# Minibinder mutations against a Mesorhizobium SDR oxidoreductase

The target is an SDR family NAD(P)-dependent oxidoreductase from an unclassified Mesorhizobium, possibly just one domain of it.

Target sequence: KAVETRSGGLDILINNAALFDLAPIVEISRASYDRLFCVNVAGTLFMLQAAARSMIARGKGGRIINMASQAGRRGEALVAVYCATKAAVISLTQSAGLDLIKHRINVNAIAPGVVDS

Starting minibinder: MEREITREEYEEYKKIAIEKLGSGFIGNNRTYAYFPEDEDEDEPRVAIVEYDAETDTYTLFEAKGNILINQ

Computed backbone of the complex, before any changes:
């Protein structure tokens, strides 16, 4: 999704791409796998990449927040692919954070659980 | 706009952030974000509170433009 920042470049990216399907393991289709990874993982990564490039070019740092999920830390029946994509988002967040800190870009994730426990 | 805040202010903003967006942060567990109520309806507003353990400082960062929300 394109963003227009006419006055000074991008300060904050919020990555909130999420899609899921319900299927037992033995019924997961390749089409569903591809779609969930395209939206949840590739969508997060390449939007983050574009934002980071913009922030680096501006030279004033920035902040990126990816929406993960508690599902990315624990599995749950019927949503295996979704859980896997959210685990990938967590890993990408950690790697991007280590790489981008030298540009003063803070990369973090929110992992909403069900309501506070 | 960025300013240093007290620990008490940070904890209050953190509470608001969790209430608005849900609990749980991955990574350093020290950064929280939310969308404050709109006092100016022209542009979205984002607030981020951070703790920097290296300097032992708490920071509020507010932006009213230059924000991308990928949905």
């Amino acid at each position: 999704k394109a963003v227009e920042t006419r006055s000074g470049g991008l300060d904050i990216l919020i990555n909130n791409a999420a899609l899921f399907d319900l299927a037992p393991i033995v019924e997961i289709s390749r089409a569903s796998y591809d779609r969930l990874f395209c939206v949840n993982v590739a969508g997060t990564l390449f939007m983050l990449q574009a934002a980071a490039r913009s922030m680096i070019a501006r030279g004033k740092g920035g902040r990126i927040i990816n929406m993960a999920s508690q599902a990315g830390r624990r599995g749950e029946a019927l949503v295996a692919v979704y859980c896997a994509t959210k685990a990938a988002v967590i890993s990408l967040t950690q790697s991007a954070g280590l790489d981008l800190i030298k540009h003063r870009i803070n990369v973090n994730a929110i992992a909403p659980g069900v309501v506070d426990s | 706009m960025e300013r240093e805040i007290t620990r008490e202010e940070y904890e209050e903003y953190k509470k608001i952030a969790i209430e608005k967006l849900g609990s749980g942060f991955i990574g350093n567990n020290r950064t929280y974000a939310y969308f404050p109520e709109d006092e100016d309806e022209d542009e979205p507003r984002v607030a981020i509170v951070e703790y920097d353990a290296e300097t032992d400082t708490y920071t509020l960062f507010e932006a009213k433009g230059n924000i991308l929300i990928n949905q």

Every structure and outcome here comes from computation, and none rests on a binding measurement.

## The binder's ends, helix and second strand

The first mutant combines E2R in the binder's first strand with I67L in its sixth. The starting design has no reliable placement on the target, so neither Glu2 nor Ile67 has known partners. The mutant is a poorer predicted binder, and the start remains the incumbent. Its placement is also uncertain, so contacts cannot explain the loss.

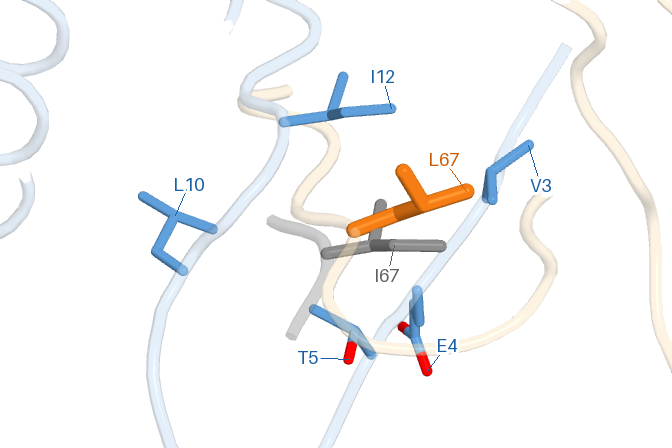
I67L near target Leu10 and Ile12, with the old side chain in gray, the new one in orange and target residues in blue. Each close-up shows one of several predicted models, with close polar atoms joined by dashes; only those that persist from model to model count as bonds in the text.

Next come F25N and I26F in the second strand, with G65I in a loop, again at positions without known partners. The result is a predicted loss. There is still no trustworthy binding mode, and the three mutations cannot be separated.

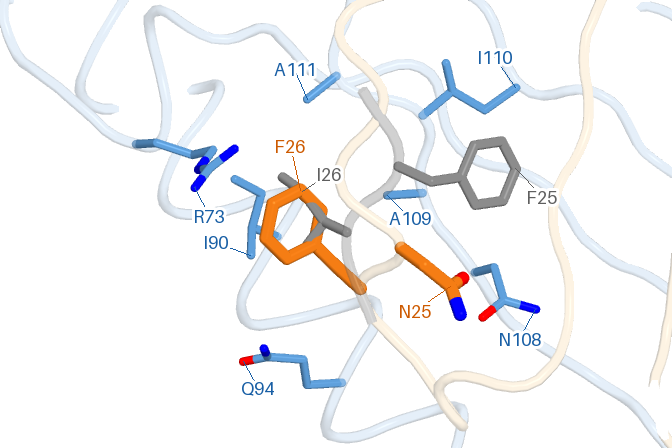
I26F and F25N beside target Arg73, Ile90, Gln94 and Ala109.

G24P puts a rigid residue in place of the second strand's flexible Gly24, which has no assignable contacts. Predicted binding is essentially unchanged, and the mutation is not kept. Pro24 grazes target Ala111, apparently too little to matter.

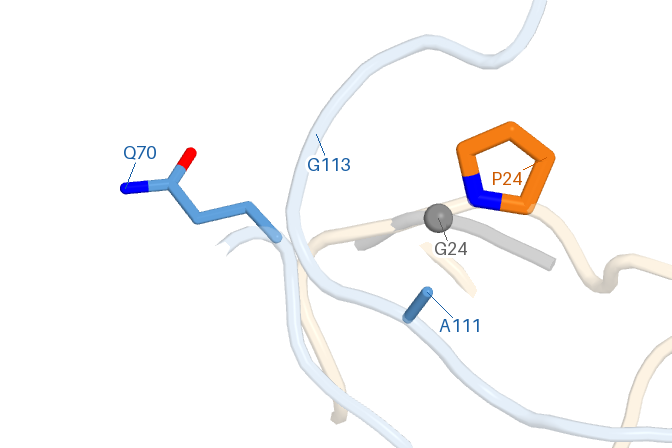
G24P with target Gln70, Ala111 and Gly113.

L21N swaps Leu21 in the binder's helix, likewise without known partners, for a polar residue. This is computed to be about neutral, so the incumbent stays. Asn21 has no dependable position against the target either.

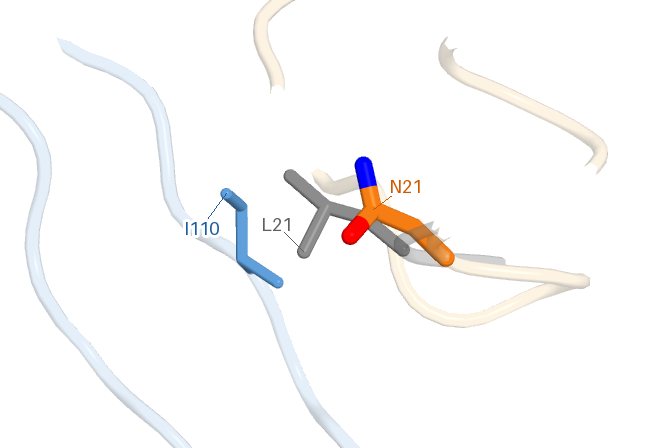
L21N near target Ile110, with the old binder overlaid on the new pose.

Another mutant carries I48T in the fourth strand, N66Q in a loop, and I69V and N70Q in the sixth strand. None of the old residues has established contacts. It is predicted to bind worse, and its uncertain placement offers no structural explanation.

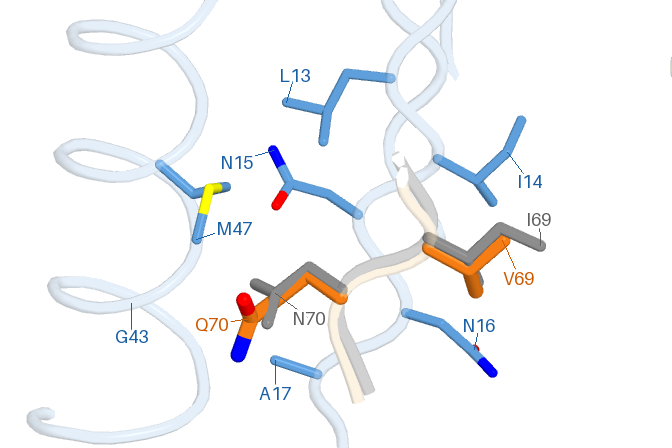
N70Q and I69V with target Ile14, Asn15, Asn16 and Met47.

## Facing the target strand around Ala109

L21F enlarges the helix residue, G24A adds a methyl group to the second strand, and I26G removes a side chain from it. Leu21, Gly24 and Ile26 have no defined partners. This mutant is a better predicted binder and becomes the incumbent.

The new contacts are all light. Phe21 brushes target Ile110 and Pro112, Ala24 skims Ala109 and Ile110, and Gly26 lies near Gln94, Val107 and Asn108. Removing bulk at 26 may let the binder's strand approach the target's, though no mutation here is tested alone.

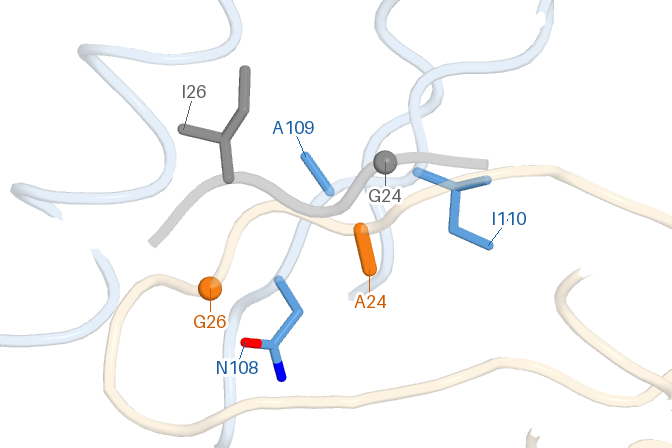
I26G and G24A along target Asn108, Ala109 and Ile110, with the old binder overlaid on the new pose.

F25V shrinks the residue between those two strand positions. Phe25 rests against target Arg73, Ile90 and Ala111, and its backbone hydrogen-bonds to that of Ala109. The mutation is computed to be favorable and is carried forward.

Val25 keeps those interactions and adds contact with target Ala109 and Ile110. Binder Gly26 and Asn28 gain backbone hydrogen bonds to target Ala109 and Val107, respectively, while binder Phe21 settles against target Met67. Valine branches at the beta carbon and favors extended backbones, so it probably helps the two strands pair.

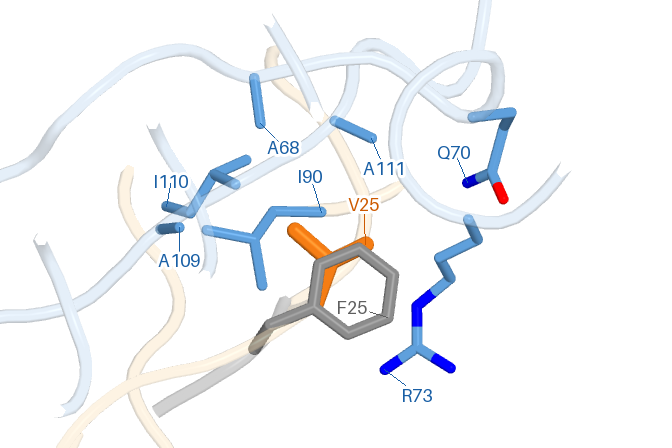
F25V among target Arg73, Ile90 and Ala109 through Ala111.

## Target Arg63 and the hydrophobic face of the sheet

E2D and E50D each shorten an acidic side chain by one carbon. Both glutamates form salt bridges with target Arg63. Glu50, in the fourth strand, also leans on that arginine and hydrogen-bonds to target Asn106. The pair brings a large predicted loss and is discarded.

Neither aspartate can be placed reliably against the target. Since charge is preserved, reach is the likely problem, although either position could be responsible.

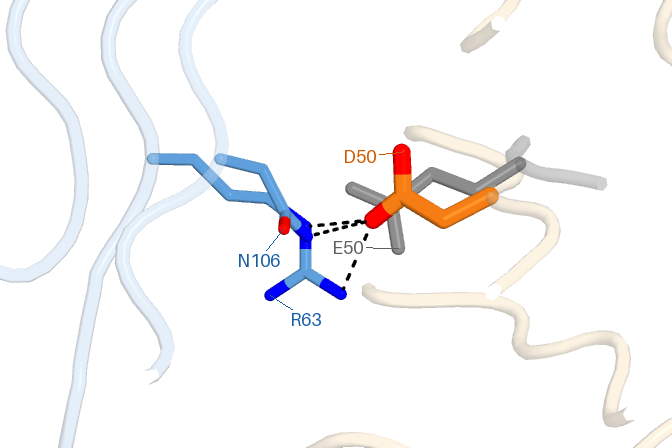
E50D with target Arg63 and Asn106.

A24P comes with R30E, a charge reversal in the third strand. Ala24 only skims target Ala109 and Ile110, and Arg30 has no persistent partner. The mutant is predicted to bind better, and both mutations stay.

Pro24 makes the same light contacts, and Glu30 finds no lasting partner. Elsewhere, binder Ser23 gains contact with target Val115, and binder Asn29 with target Asn106. The mutated residues' own contacts do not explain the gain. Proline may stiffen the strand usefully now that it is paired, but Glu30 could contribute too.

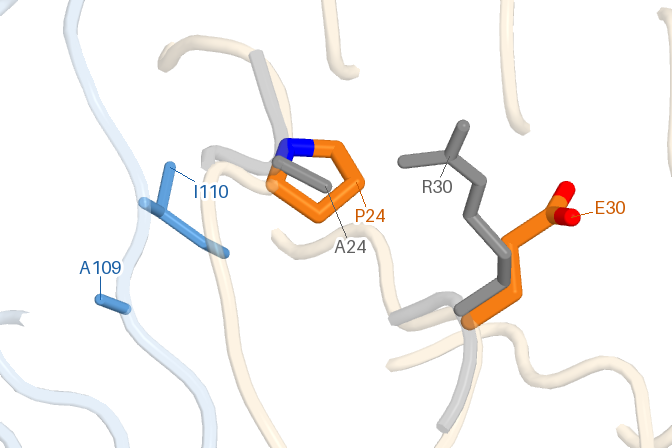
A24P and R30E, shown with target Ala109 and Ile110.

The following mutant has E12K and F21M in the helix, A33I in the third strand and P36L in a loop. Glu12 and Pro36 make no lasting target contact. Phe21 lies against target Met67 and Ile110, while Ala33 only just reaches Ile65 and Ile110. The set gives a predicted gain and becomes the incumbent.

Ile33 now presses against target Ile14 and Ile65. Met21 retains only Met67, and Lys12 and Leu36 remain without partners. Binder Pro24 and Ile69 gain contacts with target Ile110 and Ile14, respectively, while binder Ser23, Val46 and Ile48 lose theirs with Val115, Ile14 and Ile65. Better filling of the hydrophobic surface at 33 is a plausible cause, though it is not isolated.

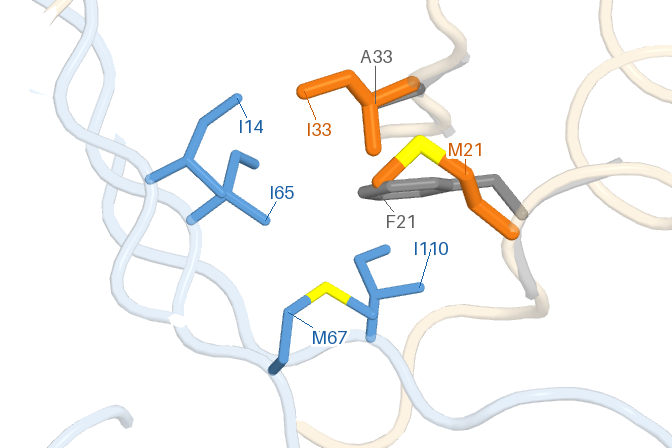
F21M and A33I against target Ile14, Ile65, Met67 and Ile110.

E2K, P24A and N70S touch three separate regions. Glu2 has its salt bridge with target Arg63, and Pro24 sits on Ile110. Asn70 pairs its backbone with target Ile14 and Asn16, hydrogen-bonds to Asn15, and contacts Asn15 and Met47. This is a much poorer predicted binder, so the incumbent holds.

Lys2 puts a positive charge beside target Arg63, and Ala24 makes only glancing contacts. Ser70 loses the packing against Asn15 but keeps the hydrogen bonds and adds one to the backbone of Asn16. Binder Glu50 loses its bond to target Asn106, and binder Val46 and Phe61 lose contact with target Ile12 and Asp11, respectively. Repulsion at Arg63 is the leading suspect, although the other mutations may share the cost.

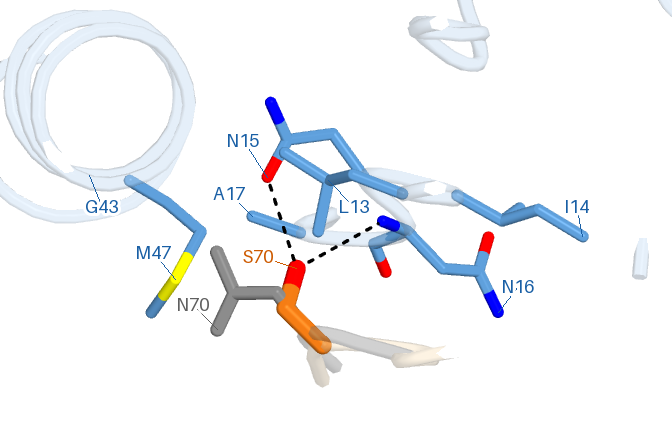
N70S beside target Ile14, Asn15, Asn16 and Met47.

## The loop at target Asn108 and the flanking strands

G27Y and N28T alter the loop after the binder's second strand. Gly27 lies lightly against target Thr93, Gln94, Val107 and Asn108. Asn28 hydrogen-bonds to the backbones of target Gly97, Ile105 and Val107 and contacts Gly97 and Asn106, while its own backbone bonds to Val107 and Asn108. The combination is computed to be strongly unfavorable and is dropped.

Tyr27 meets target Asn108, but Thr28 keeps only the Gly97 contact and the backbone bond to Asn108. Binder Gly26 loses its pairing with target Ala109, and binder Asn29 and Gln71 lose contact with Asn106 and Asn16, respectively. Threonine probably cannot reproduce the amide's network, and tyrosine may crowd a place where glycine fits closely.

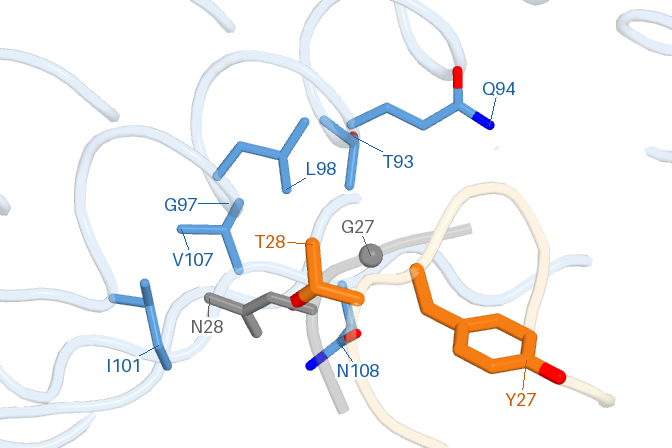
N28T and G27Y with target Gln94, Gly97, Val107 and Asn108.

V25L is paired with N70P. Val25 contacts target Arg73, Ile90, Ala109 and Ala111, and Asn70 makes its hydrogen bonds to target Ile14, Asn15 and Asn16. The mutant is predicted to bind worse, and neither mutation is kept.

Leu25 holds the backbone pairing with target Ala109 and gains a backbone bond to Arg73, but its packing shifts to Gln70 and Ala111, leaving Ile90. Pro70 touches target Leu13 and Met47 with none of the former hydrogen bonds, and binder Gln71 loses contact with target Asn16. Proline lacks a backbone NH, which likely disrupts this strand pairing. Leucine may also fit less well.

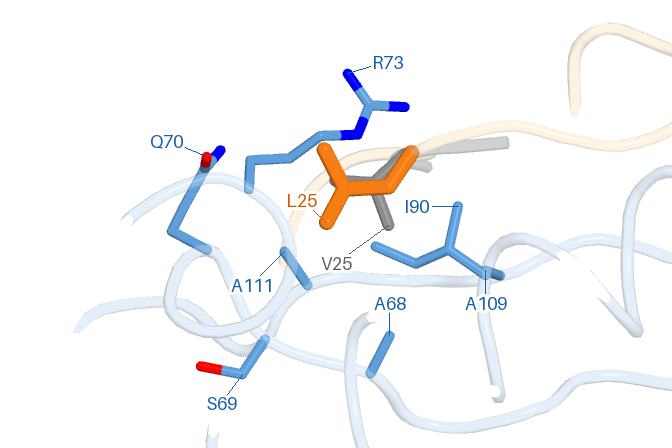
V25L among target Gln70, Arg73, Ile90 and Ala111.

With E2F and N29D, one acidic group goes and another arrives. Glu2 is salt-bridged to target Arg63. Asn29, in the loop, rests on target Asn106 and hydrogen-bonds to Asn108 through both side chain and backbone. A large predicted loss follows, leaving the incumbent in place.

Phe2 merely grazes Arg63. Asp29 keeps the Asn108 bonds and replaces packing against Asn106 with a hydrogen bond. Binder Asn28 loses its bond to target Ile105, and contact with target Ile110 passes from binder Pro24 to Val25. The missing salt bridge probably matters, but a charge within this polar network could be costly too.

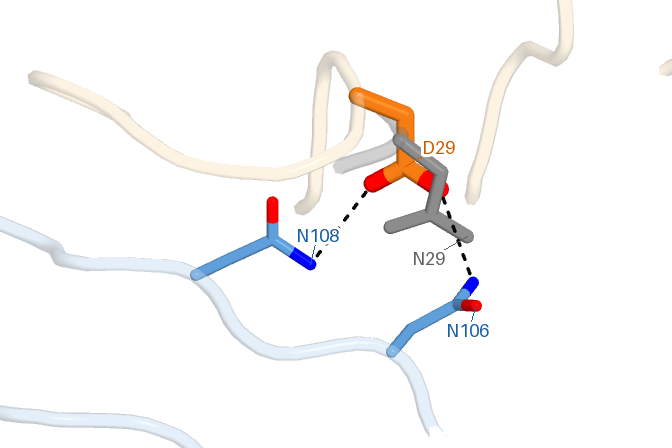
N29D with target Asn106 and Asn108.

## Positions 25 and 33, on either face of the target sheet

V25I and I33F enlarge two hydrophobic residues. Val25 lies among target Arg73, Ile90, Ala109 and Ala111, and Ile33 covers target Ile14 and Ile65. The mutant is a better predicted binder and takes over as the incumbent.

Ile25 retains valine's contacts, extends to target Gln70 and Ile110, and adds a backbone bond to Arg73. Phe33 spans target Ile14, Ile65, Met67 and Ile110. Binder Ile48 regains target Ile65, while binder Ile69 and Gln71 lose Ile14 and Asn16, respectively. Isoleucine seems to add volume while preserving beta branching, and the aromatic ring covers more hydrophobic surface. Either or both could drive the gain.

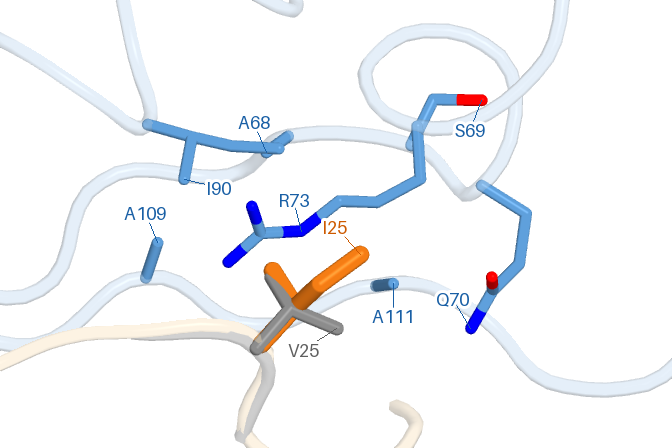
V25I with target Gln70, Arg73, Ile90 and Ala109.

I25S, N28D, F33L and I67V arrive together. Ile25 and Phe33 have the broad contacts just described, Asn28 bonds to the backbones of target Gly97, Ile105 and Val107, and Ile67 touches target Ile12. This mutant is predicted to bind far worse and is not kept.

Ser25 hydrogen-bonds to target Arg73 but no longer packs against Gln70, Arg73 or Ile90. Asp28 loses the bonds to Gly97 and Ile105, plausibly because a carboxylate cannot donate to backbone carbonyls. Leu33 gives up Ile65 and Met67, while Val67 still reaches Ile12. Binder Ile69 regains target Ile14, but binder Pro24 and Asn29 lose their packing against Ile110 and Asn106. Several losses probably add up.

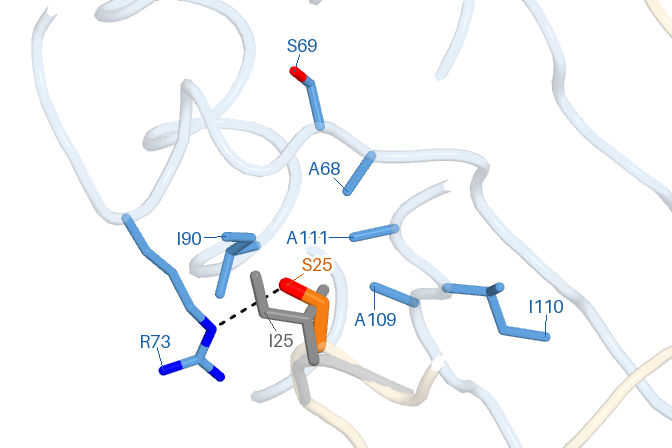
I25S with target Arg73, Ile90 and Ala109 through Ala111.

## The complex as a whole

The best design is the incumbent carrying V25I and I33F. It is a far better predicted binder than the start, with a confidently modelled interface. Its mutations relative to the start are E12K, L21M, G24P, F25I, I26G, R30E, A33F and P36L.

Final sequence: MEREITREEYEKYKKIAIEKMGSPIGGNNETYFYFLEDEDEDEPRVAIVEYDAETDTYTLFEAKGNILINQ

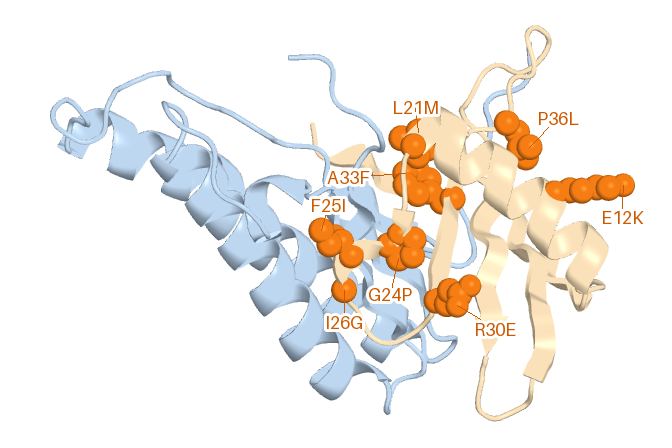
The final complex, with the target in pale blue, the binder in pale orange and side chains that differ from the start as orange spheres.

## What the predictions favor

The predictions favor backbone pairing along two stretches of the target. Binder Ser23, Ile25, Gly26 and Asn28 pair with target Ala111, Ala109 and Val107, while binder Asn66, Leu68 and Asn70 pair with the stretch from target Asp11 to Asn16.

Position 25 favors a beta-branched hydrophobic residue facing target Arg73 and Ile90. Valine over phenylalanine is the only gain isolated to one mutation, and the best design has isoleucine. Position 33 suits a large hydrophobic residue over target Ile14, Ile65, Met67 and Ile110, with binder Phe35, Val46, Ile48, Phe61 and Ile67 extending that cover toward target Ile12. Glycines at 26 and 27 appear to leave room for a close approach, and asparagines at 28 and 29 supply the loop's hydrogen bonds. Glutamates at 2 and 50 provide the charge and reach for target Arg63.

Avoid shortening those glutamates together, or putting a positive or neutral residue at 2. Also avoid a small polar residue at 25, bulk at 26 or 27, loss of the amides at 28 and 29, and proline at 70. These cautions come from combined mutations, so each individual effect remains an inference.